The target is UPF0102 protein FXF36_12085, from Lachnospiraceae: MNNRKQGNDFEKIASEFLKKQGMTILKLNFYCKMGEVDIIARDGSYLVFIEVKYRKNTAKGSAAEAVNFNKMRKICRCADVYMMTNKCPPDTSVRFDVIAIEEGNLKHYKNAFEYIPVC

The starting design is a 66-residue minibinder: LKVKSLEGLKFSDFSEEDKRKLKKKVKFLENTSEDGGGEWTEEELMMFAVIKYLYENSPNFFKDIQ

In silico complex, binder last:
């Protein structure tokens, strides 16, 4: 319960940071059959799919740790579903970012990974 | 559902049976509240790839799939 509330707080912190960077938040916690995306946002011409990672204790690990391949693949499938179900133009530029939060230190990794095709 | 290549593929190229399978898959994907599990069969991946291609390359896809 506390971890769920604390996780929501970090997603809100990330979304406020993104707004201050000039991005428009389109969706928080998008769920689909293929997985979940923490934040979907618009950054200029880019539709951006964002994973938020956080660590309470940075001395033991790093929130900058890369998103594993299976998670990346699921995010890409959710991006496909989002774009299709919201009838986004098929030539929409897409980007995948990671926001890492460690003890109040926020880092935004733009283009953290490239789109992984189906199959 | 089997395709040799996605190039030039149109929804109208499919048999009526395969069209029905594609329609069901699109409806399944449109329901974001359903829990679909985590494993994908080779056929499911191929169907998803076909749907994505048609969405990207067929201006009437959403009208035709309805």
């Amino acid at each position: 319960m506390n971890n769920r509330k604390q996780g929501n707080d970090f997603e809100k912190i990330a979304s406020e940071f993104l707004k201050k960077q000039g991005m428009t938040i389109l969706k928080l916690n998008f769920y689909c059959k293929m997985g979940e995306v923490d934040i979907i946002a618009r950054d200029g011409s880019y539709l951006v799919f964002i994973e938020v990672k956080y660590r309470k204790n940075t001395a033991k690990g790093s929130a900058a740790e890369a998103v594993n391949f299976n998670k990346m693949r699921k995010i890409c499938r959710c991006a496909d579903v989002y774009m299709m179900t919201n009838k986004c133009p098929p030539d929409t530029s897409v980007r995948f970012d990671v926001i890492a939060i460690e003890e109040g230190n926020l880092k935004h990794y733009k283009n953290a990974f490239e789109y992984i095709p189906v199959c | 559902l089997k395709v040799k290549s996605l190039e030039g593929l149109k929804f109208s190229d499919f048999s009526e049976e395969d069209k029905r399978k594609l329609k069901k898959k699109v409806k399944f994907l449109e329901n974001t509240s359903e829990d679909g599990g985590g494993e994908w069969t080779e056929e499911e991946l191929m169907m998803f790839a076909v749907i994505k291609y048609l969405y990207e390359n067929s201006p009437n896809f959403f009208k035709d799939i309805q």

The site on the target combines a helix, carrying Arg77, Asp80, Val81, Met83 and Met84, with neighboring loops around Lys33, Pro90 and Val118. The binder lays its second helix against the target helix, while its first helix and the loop that follows sit near target Lys33 and Met34.

All structures and outcomes here are computed, and none has been confirmed by experiment. Each candidate is made from the best design so far, called the parent, and compared with it.

What happens with E34I + K52A?

Prediction: The modelled interaction gets weaker. In the parent, binder loop residue Glu34 only grazes target Lys33, while Lys52, on the binder's second helix, rests against target Asp80 and Tyr115. Alanine would remove both that reach and a positive charge beside an acidic residue. This is a plausible cost, but the candidate cannot be placed reliably on the target, and neither replacement is tested alone.

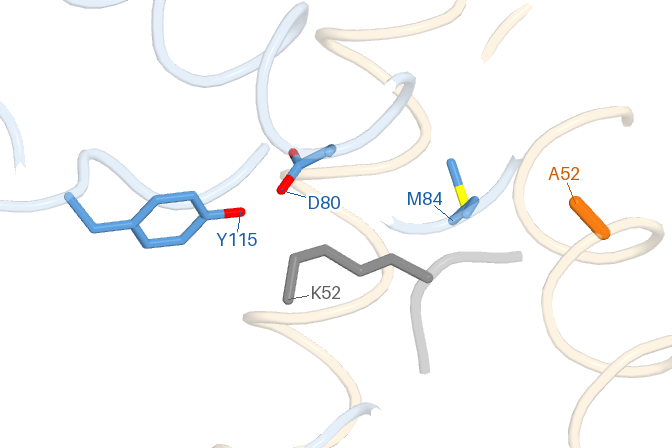
K52A laid onto the parent's pose near target Asp80, Met84 and Tyr115, with the old side chain gray, the new one orange and target residues blue. These views use one predicted model apiece and draw its polar contacts as dashes; only those that persist from model to model count as bonds in the text.

How does Y55L + F62L fare?

Prediction: The pair is predicted to be damaging. Binder Tyr55, on the second helix, lies against target Met83, Met84 and Pro90 and hydrogen-bonds to the backbone of Cys88. Phe62, on the binder's third helix, covers target Met84 and Lys87. Leucine is hydrophobic too, but offers neither a broad ring nor a hydroxyl, which may explain why no dependable bound arrangement emerges.

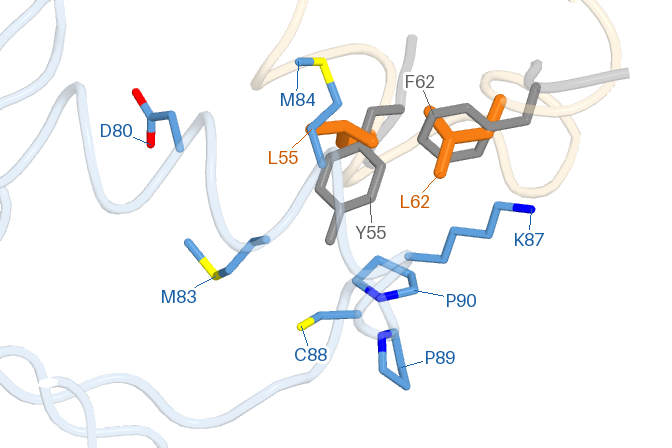
Y55L + F62L with target Asp80, Met83, Met84 and Lys87 through Pro90.

What about E56D + F62A?

Prediction: These replacements are predicted to be tolerated, and the parent stays. Shortening Glu56 on the binder's second helix leaves only a faint touch on target Pro90, and binder Tyr55 loses its packing there. Binder Ala62 has no lasting contact with the target. The ring at position 62 therefore seems dispensable, which casts suspicion on Y55L in the previous candidate.

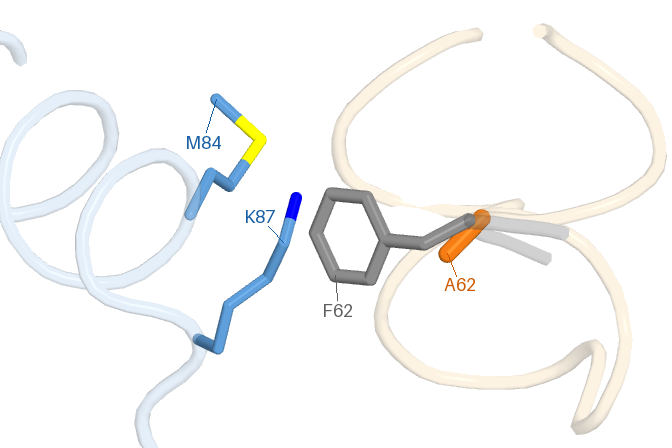
F62A beside target Met84 and Lys87.

Does E34Y + K52W make a difference?

Prediction: It is expected to reduce affinity. Aromatic rings replace the binder's glutamate near target Lys33 and its lysine against target Asp80 and Tyr115. Lost charge complementarity or excess bulk could be responsible, but the modelled complex is too uncertain to show where either ring goes.

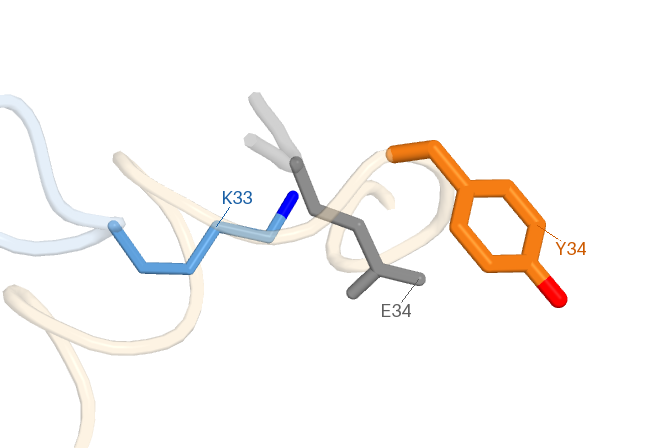
E34Y superimposed on the parent's pose, next to target Lys33.

Where does F28P + I51R lead?

Prediction: To a weaker modelled interaction. In the parent, Phe28 on the first helix leans on target Lys33, and Ile51 on the second meets target Met84. Proline can disrupt a helix, and arginine brings a charge to a hydrophobic contact. Either could matter, and there is no trustworthy structure of this complex to help decide.

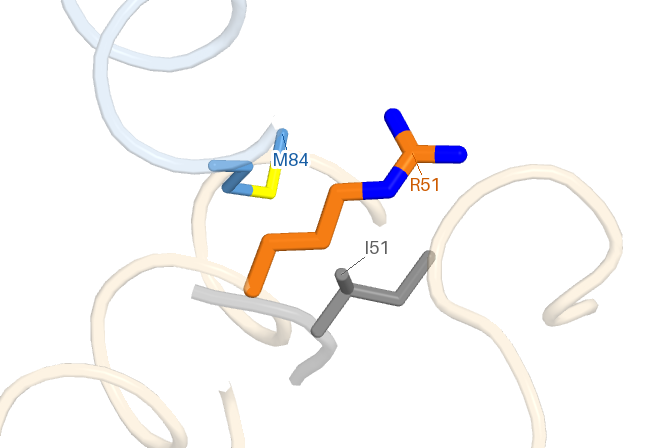
I51R beside target Met84.

What does K52A + Y55Q do?

Prediction: This combination is predicted to be damaging, so the starting design remains the parent. It removes the binder lysine that meets target Asp80 and Tyr115, along with the ring that spans target Met83, Met84 and Pro90. Glutamine can hydrogen-bond but lacks tyrosine's packing surface. The candidate's placement is uncertain, and the two effects cannot be separated.

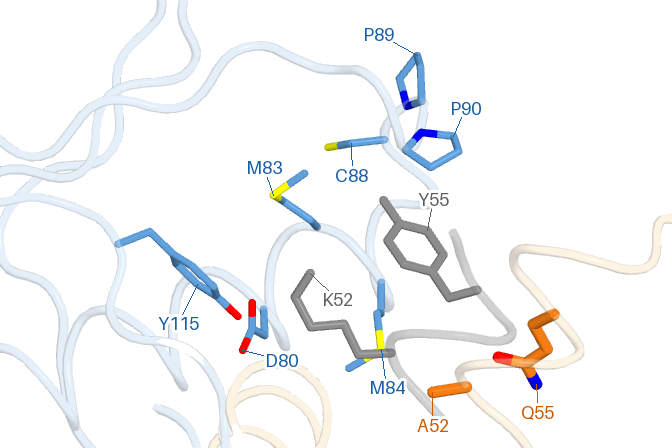
K52A + Y55Q overlaid on the parent's pose, with target residues including Asp80, Met84, Pro90 and Tyr115.

What is the effect of W40E?

Prediction: The modelled interaction gets stronger, and this candidate becomes the parent. Trp40, in the binder's loop, sits against target Met34 and Arg77, whereas Glu40 holds no consistent contact here. Meanwhile, binder Leu29 gains packing against target Met34 and Val81. One reading is that removing the bulky ring lets the first helix settle onto this hydrophobic patch.

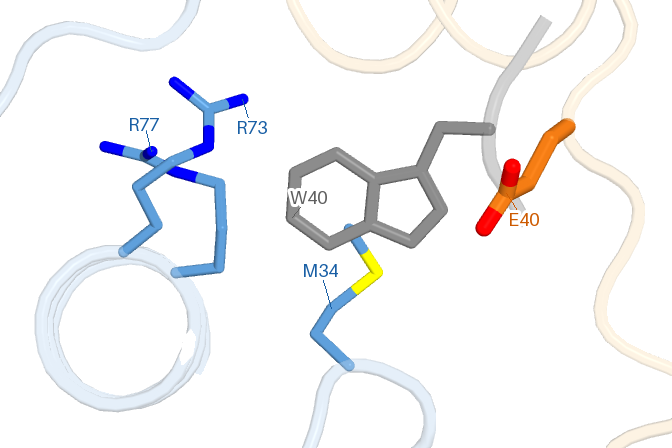
W40E with target Met34, Arg73 and Arg77.

How does K25F compare?

Prediction: It is expected to enhance affinity greatly, and it is carried forward. Neither lysine nor phenylalanine at this position on the binder's first helix keeps in steady touch with the target, so direct contacts do not explain the gain. Phenylalanine might improve the binder's internal packing, but that is conjecture.

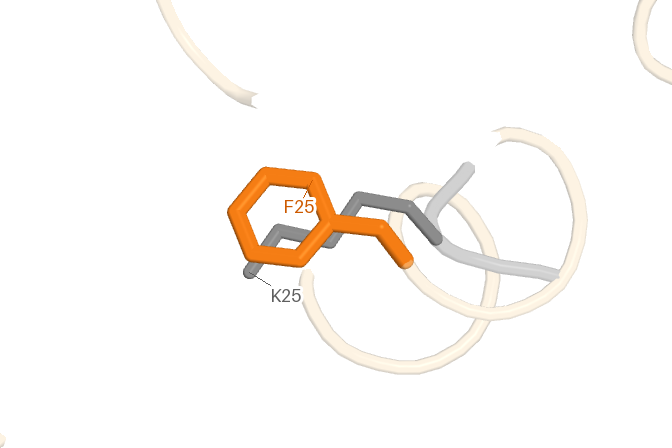
K25F, with no target residue close enough to be drawn.

And I51Q?

Prediction: The replacement is predicted to be damaging and is dropped. Binder Ile51 fits against target Met84, while glutamine hardly reaches it. Because this change comes alone, it offers cleaner evidence than the earlier pair containing I51R. Both results fit the idea that the methionine prefers a nonpolar partner.

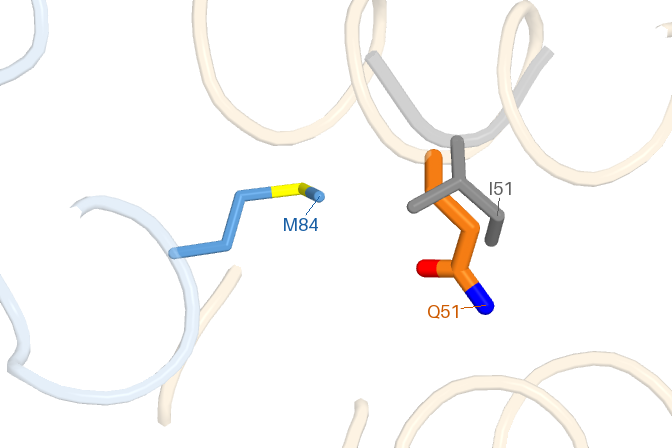
I51Q next to target Met84.

What comes of E34W + Y55F?

Prediction: The modelled interaction gets much weaker. Binder Trp34 merely brushes target Tyr31, Cys32 and Lys33, where glutamate brushed Tyr31, and binder Thr32 loses its packing on that tyrosine. Binder Phe55 still covers target Met83 and Met84, but trades Pro90 for Lys87 and loses the hydrogen bond to the Cys88 backbone. The missing hydroxyl is an appealing explanation, although disturbance of the loop by tryptophan could also contribute.

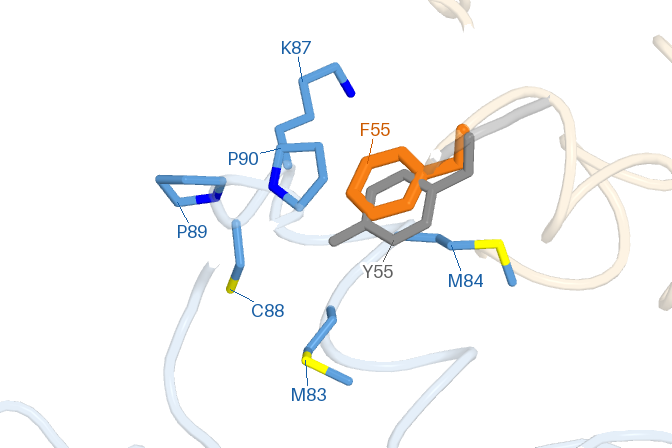
Y55F among target Met83, Met84 and Lys87 through Pro90.

Does G37S + E40L shift anything?

Prediction: Expected affinity is about the same, and the parent is retained. In the binder's loop, Gly37 skims target Cys32 through Gly35 and Lys74, while serine skims only Lys33. Binder Glu40 does rest on target Met34 in the current parent, and leucine does likewise. Keeping that contact while shedding only marginal ones may be why little changes.

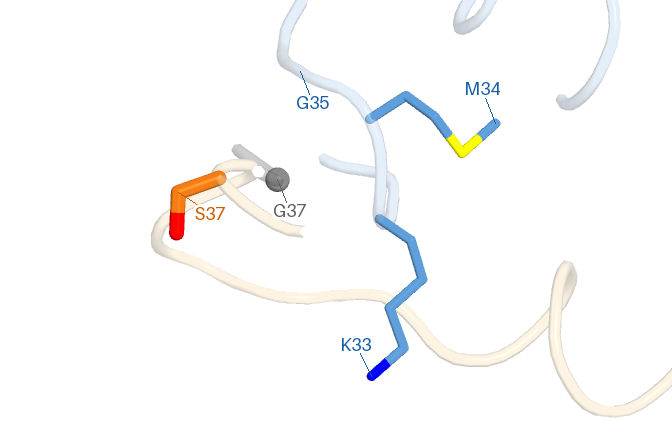
G37S near target Lys33, Met34 and Gly35.

What follows from L6I + E39R?

Prediction: The pair is predicted to be tolerated, but is not adopted. Both positions lie in binder loops and have no stable target contact before or after. A hydrogen bond appears between binder Lys52 and target Tyr115, without a clear overall benefit.

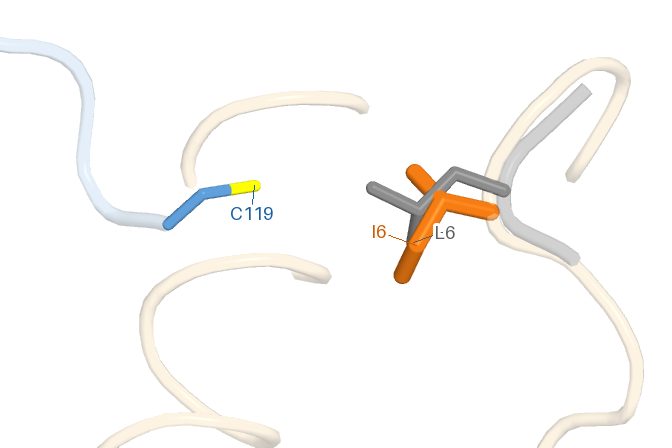
L6I with target Cys119.

How does F28S + T32P turn out?

Prediction: It is predicted to be advantageous and becomes the parent. Binder Ser28 gives up most of phenylalanine's contact with target Lys33, while Pro32 in the binder's loop keeps threonine's packing on target Tyr31. Nearby, binder Leu29 and Asn31 gain backbone-to-backbone hydrogen bonds with target Lys33, and Leu29 also packs against it. A smaller side chain may let the backbones approach, and proline may steady the loop, though this candidate cannot divide the credit.

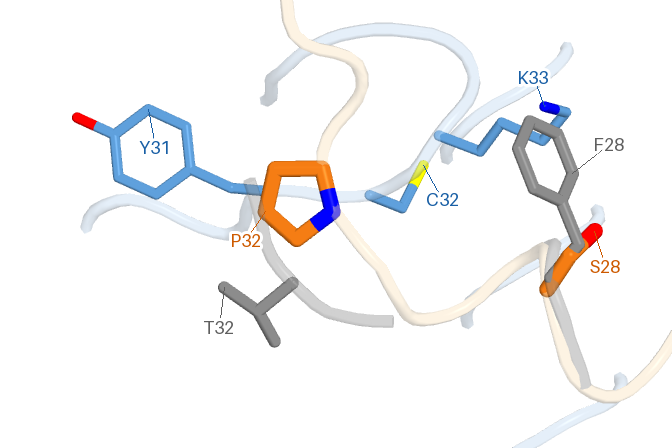
F28S + T32P alongside target Tyr31, Cys32 and Lys33.

Does L45M matter?

Prediction: The modelled interaction is essentially unchanged, so Leu45 stays. From the binder's second helix, either side chain makes only glancing contact with target Val118. Swapping similar hydrophobic residues at the edge of the interface seems to count for little.

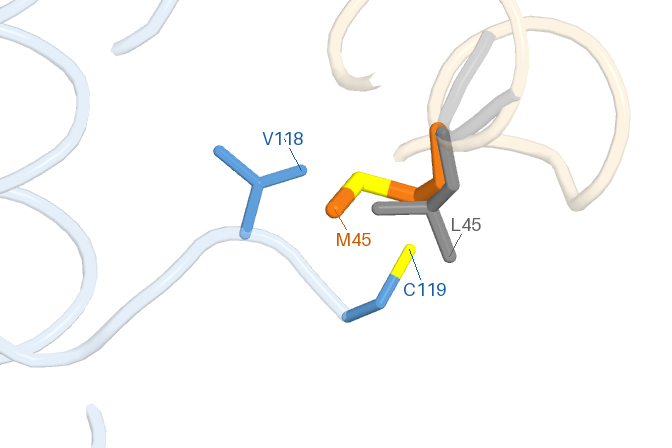
L45M near target Val118 and Cys119.

What happens with S28L?

Prediction: It is expected to reduce affinity sharply, and Ser28 is kept. Leucine packs against target Lys33, as binder Phe25 now does. Binder Leu29 also gains contact with target Met34, and binder Glu39 forms a salt bridge with target Arg73. However, the backbone hydrogen bonds from binder Leu29 and Asn31 to target Lys33 disappear, as does the one from binder Gly36 to target Lys74. The bonds to Lys33 are also absent with Phe28, suggesting that bulk here obstructs a backbone pairing worth more than the added contacts.

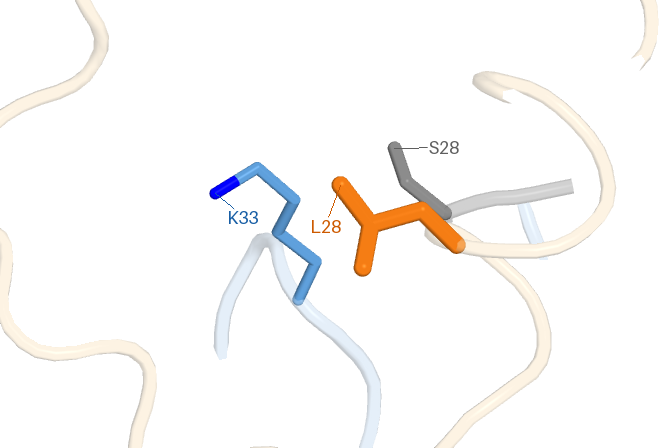
S28L beside target Lys33.

What about Q66D?

Prediction: Expected affinity holds about level, and the parent stands. The binder's terminal glutamine scarcely meets target Lys87, and aspartate makes no persistent contact. An opposite charge might be expected to attract that lysine, but a chain end may be too mobile to hold the pairing.

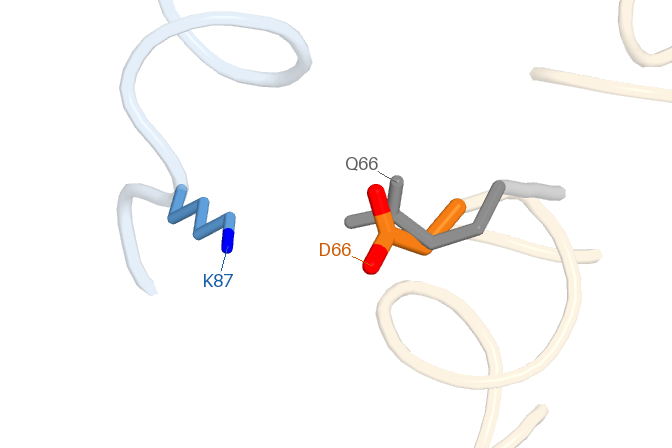
Q66D with target Lys87.

How does E40L + A49K fare?

Prediction: The modelled interaction gets stronger, and both replacements are carried forward. Binder Leu40 gives up glutamate's salt bridge with target Arg73, keeps its contact with Met34 and adds one with Lys33. On the binder's second helix, Ala49 hardly reaches target Val118, whereas lysine lies along it and hydrogen-bonds to the backbone of target Cys119. Binder Tyr55 also gains a hydrogen bond to the backbone of target Pro89. E40L made little difference alongside G37S, which hints that the lysine's reach helps, but that was a different parent and A49K is never tested alone.

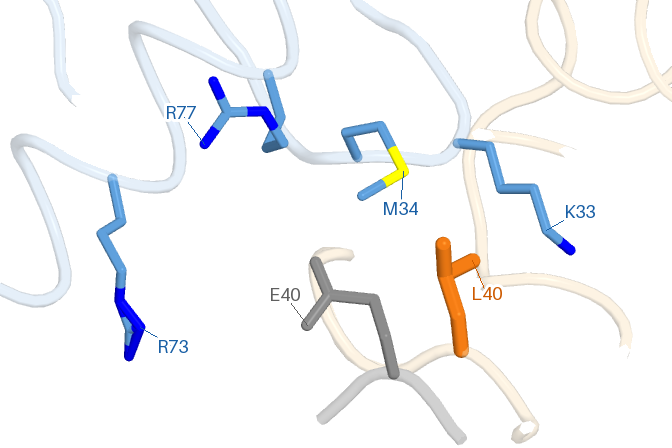
E40L among target Lys33, Met34, Arg73 and Arg77.

What does N31Q + G37S do?

Prediction: The pair is predicted to be tolerated, with no clear gain, and is left out. Binder Gln31 keeps the backbone hydrogen bond to target Lys33, reasonably enough for a bond that does not use the side chain. The binder loses hydrogen bonds from positions 36 and 37 to target Lys74 and from Ser33 to target Lys33, plus Phe48's contact with target Val81. New packing of binder Leu29 on target Met34 and binder Lys52 on target Val118 may compensate.

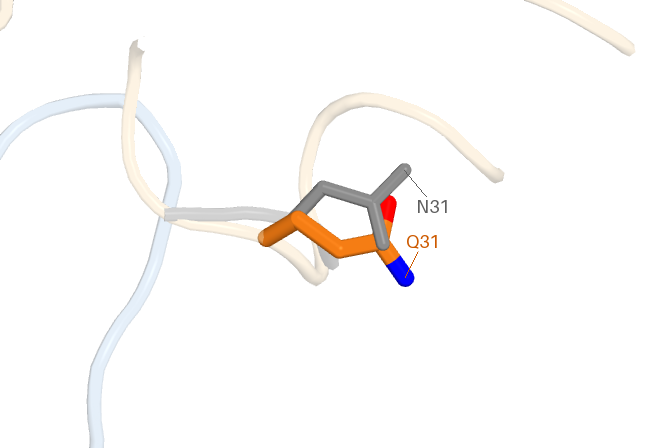
N31Q, with no target residue near enough to be shown.

The best design overall carries K25F + F28S + T32P + W40L + A49K, with position 40 reaching leucine by way of glutamate. Its interface is confidently modelled, and its predicted interaction is far stronger than that of the starting design.

Its sequence is: LKVKSLEGLKFSDFSEEDKRKLKKFVKSLENPSEDGGGELTEEELMMFKVIKYLYENSPNFFKDIQ

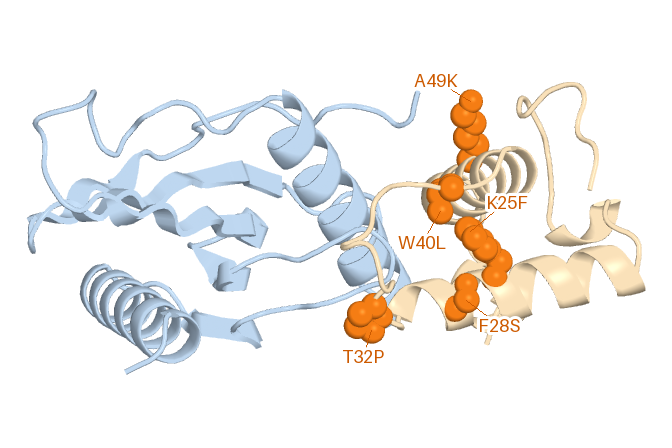
The whole final complex, with the target pale blue, the binder pale orange and side chains that differ from the start as orange spheres.

For this target, the predictions favor a binder helix with a hydrophobic face and long polar side chains beside it. Binder Phe48 sits among target Met34, Arg77, Asp80, Val81 and Val118, and nonpolar Ile51 meets target Met84. Binder Tyr55 supplies both a ring for target Met83, Met84 and Pro90 and a hydroxyl for the backbone of Cys88 and Pro89. Lysine suits binder position 52, where it pairs with target Asp80 and hydrogen-bonds to Tyr115, and position 49, where it reaches target Val118 and Cys119.

They also favor a close backbone fit against the target loop at Lys33 and Met34, made through binder Leu29, Asn31 and Gly38. In the best design, that fit comes with a small serine at binder position 28, proline at 32 and leucine at 40, while binder Glu44 forms a salt bridge with target Lys33. Phenylalanine is strongly favored at binder position 25, for reasons the contacts leave open.

The predictions argue against leucine at binder position 28, tryptophan at 40 and a polar side chain at 51. Replacing binder Glu34, Lys52 or Tyr55 also looks risky, although that evidence comes entirely from paired replacements. Binder positions 6, 37, 39, 45, 56, 62 and 66 appear to allow more freedom.